Client: A glutamate sits on a helix of Glutaredoxin 3, beside a patch of hydrophobic side chains. What does a nanobody need to cover that site?

The target sequence is: MRHFKIITQDDCKYCDRAKALIREMGDTFSEINLSTFTEEARGAFKKRYGTVPQVFLETVRIGGSDDLAAWYAT

The starting nanobody is: QVQLVETGGGLVQAGGSLRLSCATSGFTDGFYREGWYRQAPGKERELVASIIADVVIKYADSVKGRFTISRDNAKNTISLEMNSLKPDDTAVYYCNIRDLLKPSLNNWGQGTQVTVSS

Predicted structure:
Amino acid sequence: MRHFKIITQDDCKYCDRAKALIREMGDTFSEINLSTFTEEARGAFKKRYGTVPQVFLETVRIGGSDDLAAWYAT
Amino acid sequence: QVQLVETGGGLVQAGGSLRLSCATSGFTDGFYREGWYRQAPGKERELVASIIADVVIKYADSVKGRFTISRDNAKNTISLEMNSLKPDDTAVYYCNIRDLLKPSLNNWGQGTQVTVSS
């Protein structure tokens, strides 16, 4: 059982898919939802990361929803 | 609205092969686990193989190396290639699709009989 950190926002289809995949595989996650942040903070996060979701395992960035699926497939 | 139709079952000798297909229709945009289950007389239904996002695949230990699940997105079909069939593989095989975003929504086909003679 692993614990992921996932950066998300509201109304994000691929965020929902990433969370559902983690649950289906029997793992857990903590969510950092950018929609609860100020516009300036959201801008700073998007400048660094680009899109959501962003999935991390400990300090390792796995990537988005498709990257997570590929990671689970190995 | 939602329909799953299994085909490809039949009678085959031990060591033989069959390919099951599941035609899917009526599904909306969602995130699905798709798979095959089987039920022999007097036994509980068991997972045979499942696939998520075309790449995350799981098999029952009893079929690993012999069965292959795949999805054809153009034809909206889920296939199960069954090789090296054994009498113990005899069962009704069911196609199943579960919406991982709405887990209470679980869709089953009517089943197709596979009979493996010794």

Consultant: We can compare each mutant with the reference, meaning the best design so far. All structures and binding outcomes here are computational estimates, and none has been measured. Numbering runs sequentially along each chain, with no antibody scheme, so that glutamate is the target's E24.

Client: What does R33I/I52V do to the nanobody?

Consultant: R33 in CDR1 forms a salt bridge with the target's E24, and I52 in CDR2 rests against L21 and E24. The modelled interaction gets much weaker, with no reliable pose. Losing the charge, shortening the hydrophobic side chain, or both could be responsible.

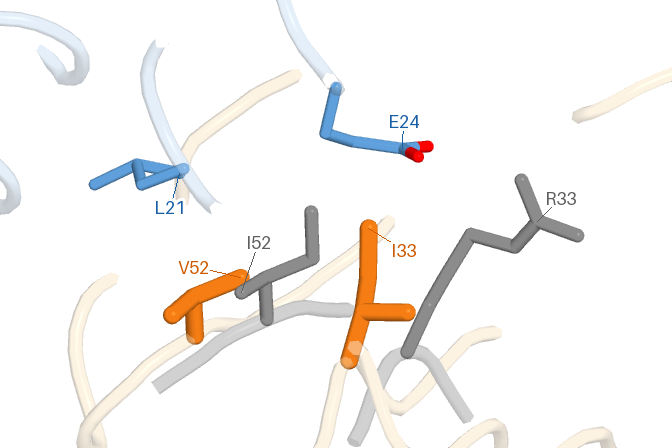
Binder replacements R33I/I52V near L21 and E24, with old side chains gray, new ones orange and target residues blue. Dashes in these pictures mark polar contacts in a single prediction; only those that persist from model to model count as bonds in the text.

Client: And G30D/F31W/L100K?

Consultant: In CDR1, G30 grazes the target's R17, while F31 lies against R17, A20 and L21. L100 in CDR3 touches E24. The combination is predicted to be very damaging and cannot be placed confidently. The new charges look complementary to the target, but that evidently isn't enough.

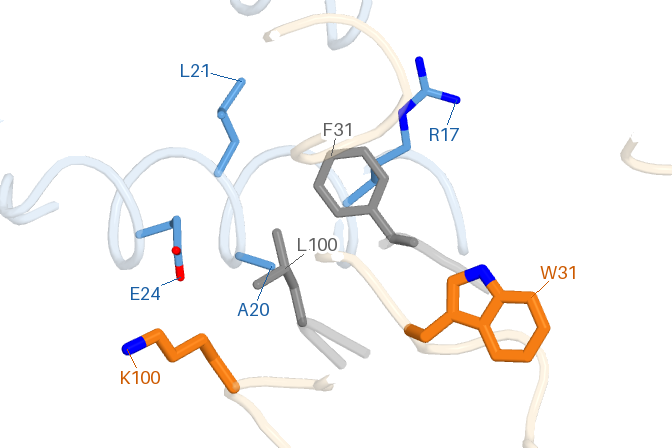
F31W and L100K with the target's R17, A20, L21 and E24.

Client: How about I52R/A53V/L101K?

Consultant: Besides I52, this changes A53, which skims the target's A69, and L101 in CDR3, which contacts D16. Predicted affinity is far lower, and the pose is uncertain. Putting charges in place of hydrophobic side chains may cost more than pairing with nearby acids returns.

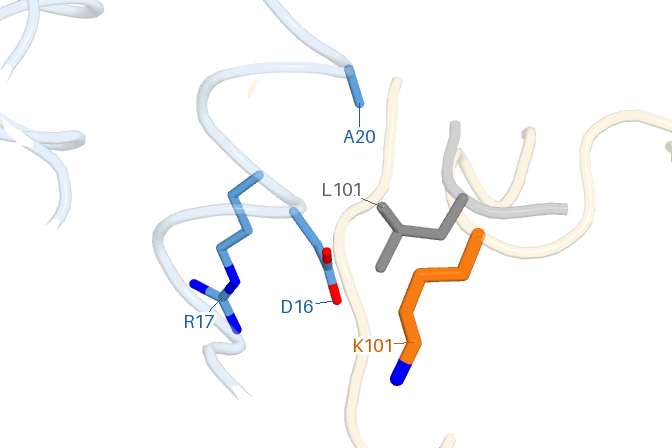
L101K laid onto the reference pose, near the target's D16, R17 and A20.

Client: What happens with G30A/I52N?

Consultant: G30 is only marginally in contact with R17, whereas I52 leans on L21 and E24. The predicted effect is strongly negative, leaving no dependable pose. Asparagine may be too polar beside L21, or the loop may need glycine's flexibility.

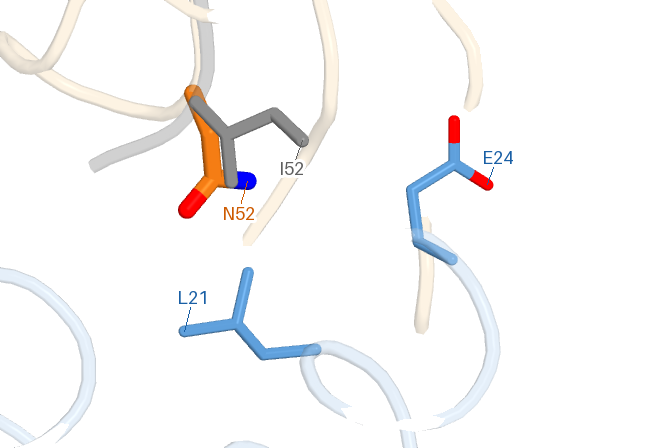
I52N laid onto the reference pose, beside the target's L21 and E24.

Client: And V56M alone?

Consultant: V56 in CDR2 nestles among the target's M25, A69 and Y72. This mutant is far inferior by the score and has no trustworthy pose. Methionine is also hydrophobic, so shape probably matters: it is long and flexible, where valine is compact and branches next to the backbone.

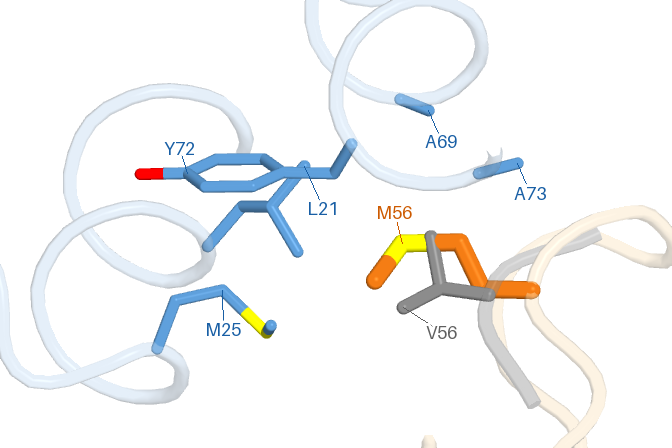
V56M among the target's L21, M25, A69, Y72 and A73.

Client: What about D29E/V55Y?

Consultant: D29 in CDR1 forms salt bridges with the target's K13 and R17, and V55 in CDR2 covers A69 and A73. Predicted affinity is lower, with the placement in doubt. The charge is kept, but the longer acid or the bulky ring may fit poorly.

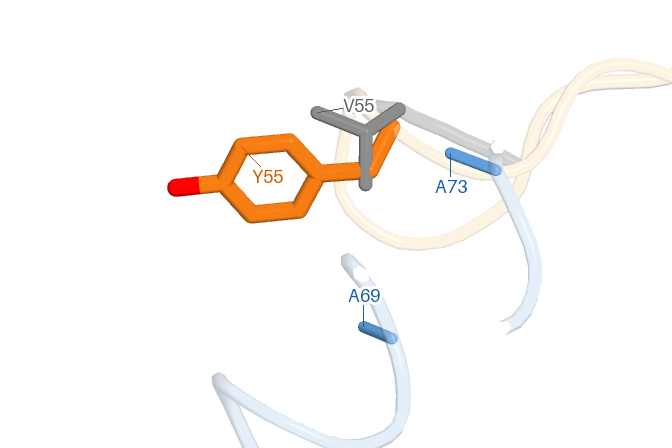
V55Y beside the target's A69 and A73.

Client: Take L100I/L101K next.

Consultant: These CDR3 leucines touch the target's E24 and D16, respectively. The modelled interaction weakens sharply, and no convincing pose emerges. L101K again appears in a losing mutant, though never by itself.

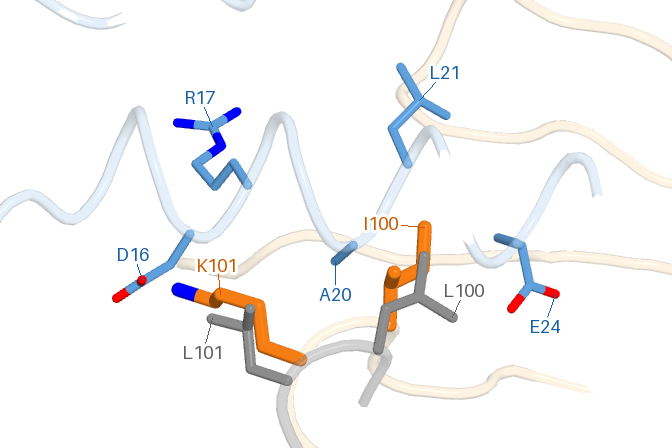
L100I/L101K facing the target's D16, R17, A20, L21 and E24.

Client: How does I52T/V55F fare?

Consultant: I52 meets L21 and E24, and V55 meets the target's A69 and A73. The pair is predicted to be severely damaging, with an unresolved pose. Threonine offers less hydrophobic surface, and a ring may crowd the alanines' helix, but the effects can't be separated.

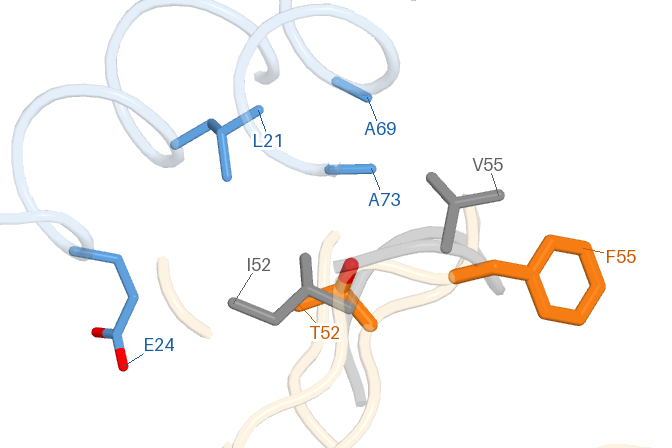
I52T/V55F laid onto the reference pose, with the target's L21, E24, A69 and A73.

Client: And A53W?

Consultant: A53 only brushes the target's A69. Predicted affinity falls a long way, and the nanobody has no reliable placement. A light contact need not mean spare room, and tryptophan is probably too large here.

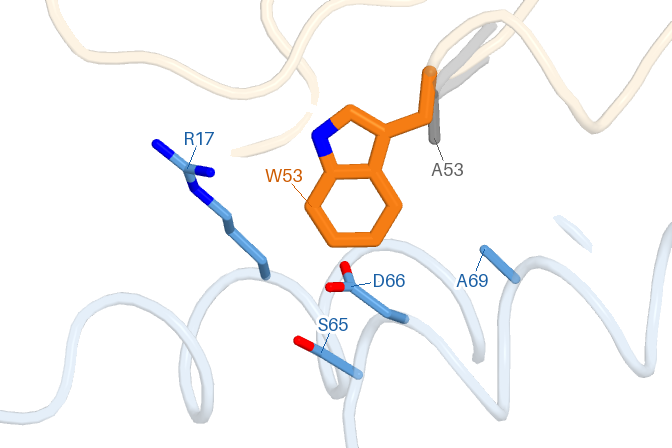
A53W near the target's R17, S65, D66 and A69.

Client: What does F31Y do?

Consultant: F31 lies across the target's R17, A20 and L21. The modelled interaction gets much stronger, making this the new reference. Y31 keeps R17 and L21 but leaves A20. Elsewhere in the binder, V56 trades A69 for A73, L101 gains R17, and I52 loses L21. The hydroxyl may suit the polar surroundings of R17, though these contacts don't explain so large a gain.

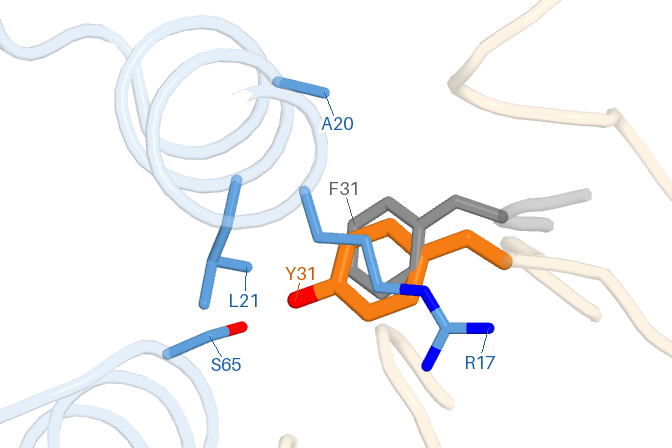
F31Y with the target's R17, A20, L21 and S65.

Client: With Y31 in place, what about R33K/V55I?

Consultant: R33 pairs with the target's E24, and V55 sits over A69 and A73. The replacements are predicted to be advantageous, and both carry forward. K33 keeps the salt bridge and also lies against E24, while I55 covers the same alanines. The binder's R98 in CDR3 now forms a salt bridge with E24, and V56 regains A69. Lysine's slimmer tip may make room for R98, although isoleucine's extra carbon could also contribute.

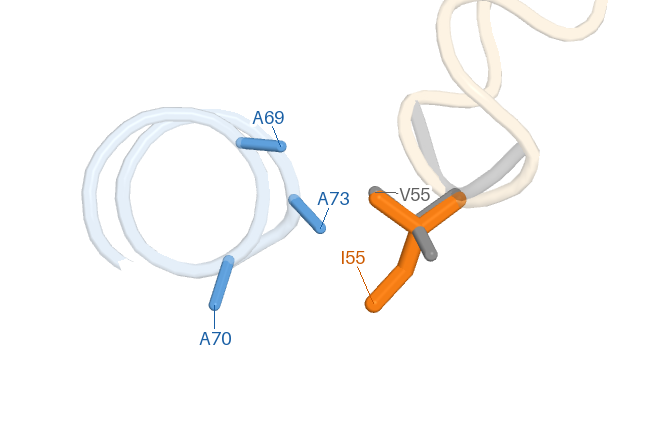
V55I over the target's A69, A70 and A73.

Client: Then V56I/K58R/N106D?

Consultant: V56 now contacts the target's M25, A69, Y72 and A73. K58 in CDR2 touches M25, and N106 in CDR3 has no lasting contact. This mutant is superior by the score and becomes the reference. I56 adds L21, R58 hydrogen-bonds to the backbone of Y72, and D106 remains out of contact. Fuller packing with valine's branching preserved is a plausible reason, as is the hydrogen bond, but neither is isolated.

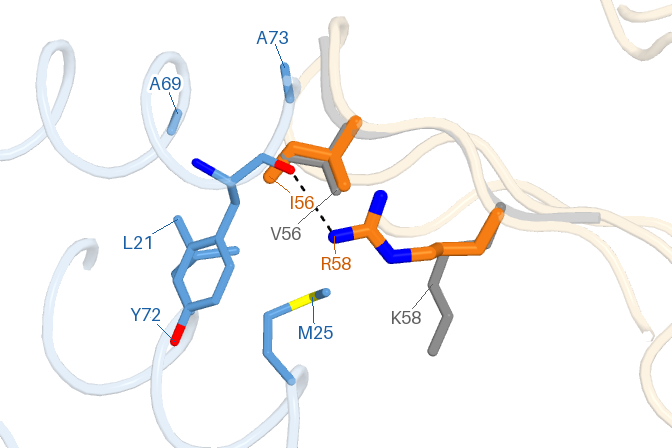
V56I and K58R with the target's L21, M25, A69, Y72 and A73.

Client: What follows from K33R/I56L?

Consultant: K33 lies along the target's E24 and pairs with its charge, while I56 touches L21, M25, A69, Y72 and A73. The predicted effect is heavily negative. R33 retains only the salt bridge, and L56 loses L21 and A69. The binder's I52 and R98 also let go of E24, and R58 loses its hydrogen bond. Chemically similar side chains seem able to unsettle their neighbors through shape.

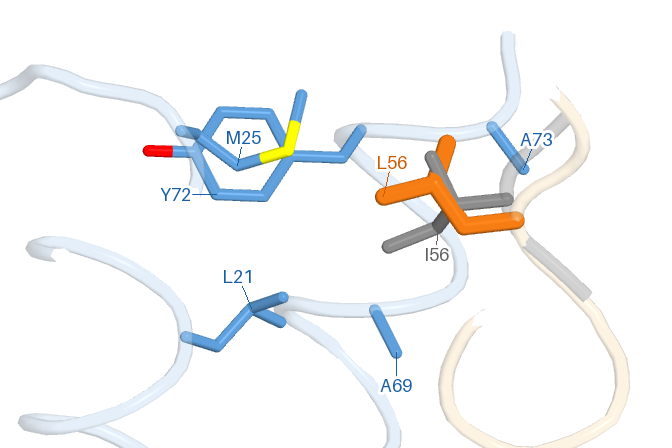
I56L among the target's L21, M25, A69, Y72 and A73.

Client: And Y31K/R58I?

Consultant: Y31 rests on the target's R17, and R58 bonds to the Y72 backbone. Predicted affinity is much lower, without a credible pose. Lysine brings a like charge toward R17, and isoleucine's side chain cannot donate a hydrogen bond, so either could hurt.

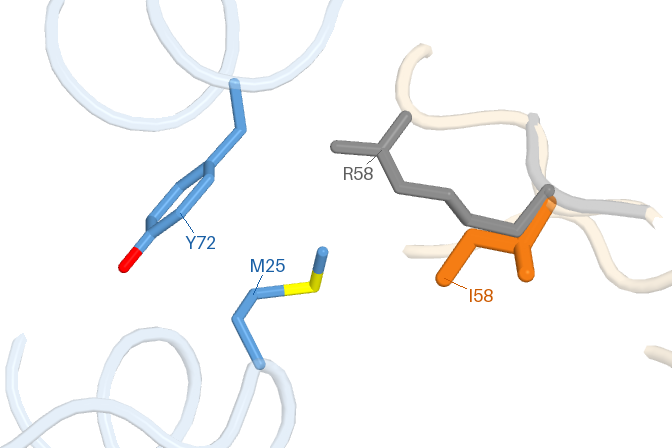
R58I laid onto the reference pose, near the target's M25 and Y72.

Client: How about Y31I/K33R/R58K?

Consultant: The old residues engage the target's R17, E24 and Y72 backbone, in that order. The modelled interaction becomes far weaker. I31 still touches R17 and R33 still pairs with E24, but K58 merely grazes M25, and R98 loses its salt bridge. The binder gains a salt bridge from D29 to K13, a backbone hydrogen bond from G30 to R17, and contact between I52 and M25. Those apparently cannot offset what is lost.

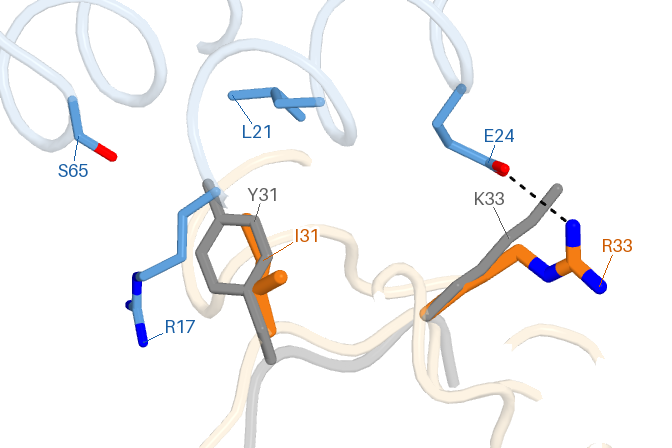
Y31I and K33R with the target's R17, L21, E24 and S65.

Client: What about Y31F/K33R/I56L?

Consultant: Y31 contacts the target's R17, K33 holds E24, and I56 fills the hydrophobic patch. The result is greatly inferior by the score. F31 touches R17, A20 and L21, D29 pairs with K13 and R17, and the G30 backbone bonds to R17. Yet all the losses seen with K33R/I56L recur. R98 leaves E24 in every mutant that restores R33, suggesting that the arginines compete for it.

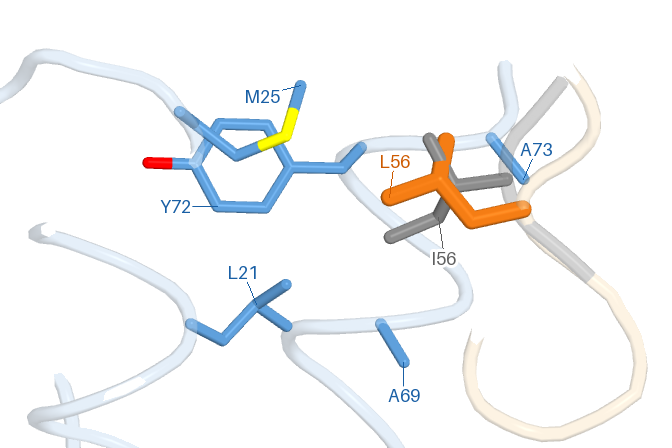
I56L with the target's L21, M25, A69, Y72 and A73.

Client: And K33N/I55E/R98G?

Consultant: K33 and R98 both form salt bridges with the target's E24, and I55 now spans A69, A70 and A73. These replacements are predicted to be highly damaging. N33 touches and hydrogen-bonds to E24, G98 has no stable contact, and E55 keeps only A69. I56 loses A69, and R58 loses its hydrogen bond. E24 probably misses its positive partners, and a carboxylate is a poor match for alanines.

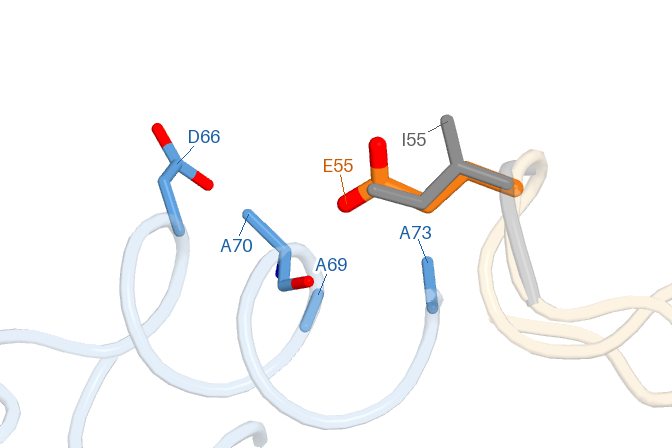
I55E near the target's D66, A69, A70 and A73.

Client: What does K33H/A53L/R58L give?

Consultant: K33 pairs with the target's E24, A53 lightly touches L21 and A69, and R58 bonds to the Y72 backbone. Predicted affinity drops steeply, and the pose is unreliable. Histidine is mostly uncharged, L58 cannot make that hydrogen bond, and L53 may be too bulky.

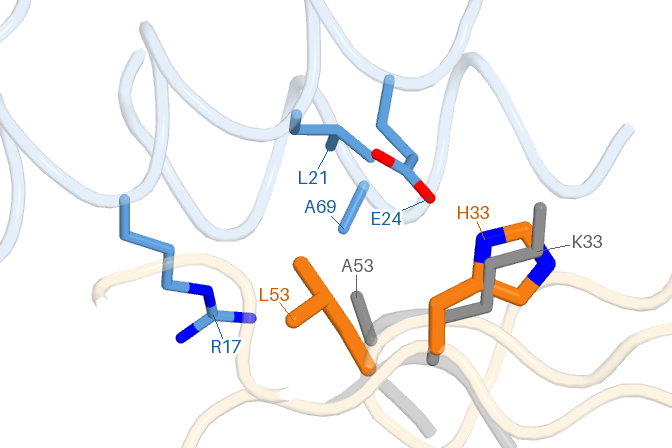
K33H and A53L with the target's R17, L21, E24 and A69.

Client: And A53V by itself?

Consultant: A53 sits just within reach of the target's L21 and A69. The replacement is predicted to be tolerated, with about the same score, so the reference keeps alanine. V53 settles against L21 while I52 loses E24, perhaps an even trade. This also hints that valine was not the main problem in I52R/A53V/L101K, although the background differs.

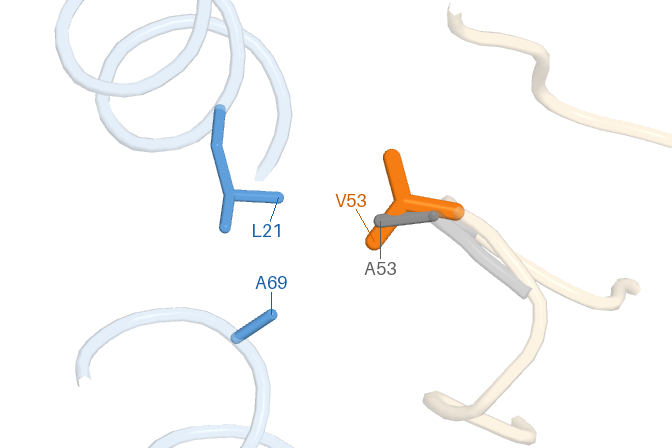
A53V beside the target's L21 and A69.

Client: Which design comes out best overall?

Consultant: The one carrying F31Y/R33K/V55I/V56I/K58R/N106D. It is far superior to the start by the score, and its predicted interface is confident.

Its sequence is: QVQLVETGGGLVQAGGSLRLSCATSGFTDGYYKEGWYRQAPGKERELVASIIADIIIRYADSVKGRFTISRDNAKNTISLEMNSLKPDDTAVYYCNIRDLLKPSLDNWGQGTQVTVSS

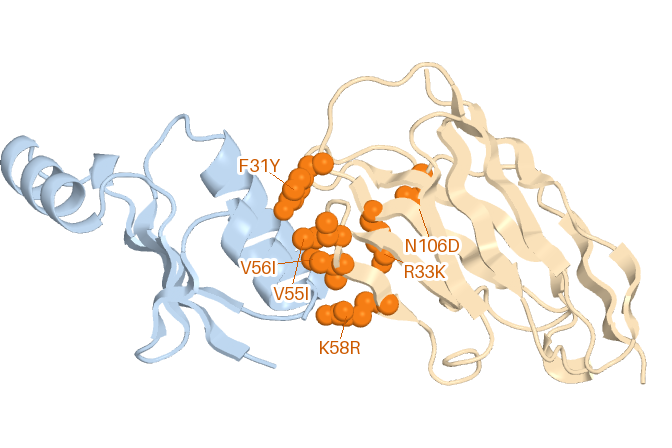
The final complex, with the target pale blue, the binder pale orange and side chains that differ from the start as orange spheres.

Client: So what does this target want from a binder?

Consultant: The predictions favor positive charges around the target's E24, supplied by the binder's K33 and R98, with I52 and L100 alongside. They favor tyrosine at binder position 31 against R17, the only gain traced to a single replacement, while L101 covers D16 and R17.

On the hydrophobic patch they favor isoleucines: I55 over A69, A70 and A73, and I56 among L21, M25, A69, Y72 and A73. R58 adds a hydrogen bond to the Y72 backbone. Position 53 does best kept small, as alanine or valine.

They argue against methionine at 56 and tryptophan at 53. With less certainty, since these come only in combinations, they also disfavor leucine at 56, rings or an acid at 55, polar residues at 52, lysine at 101, and giving up K33 or R58.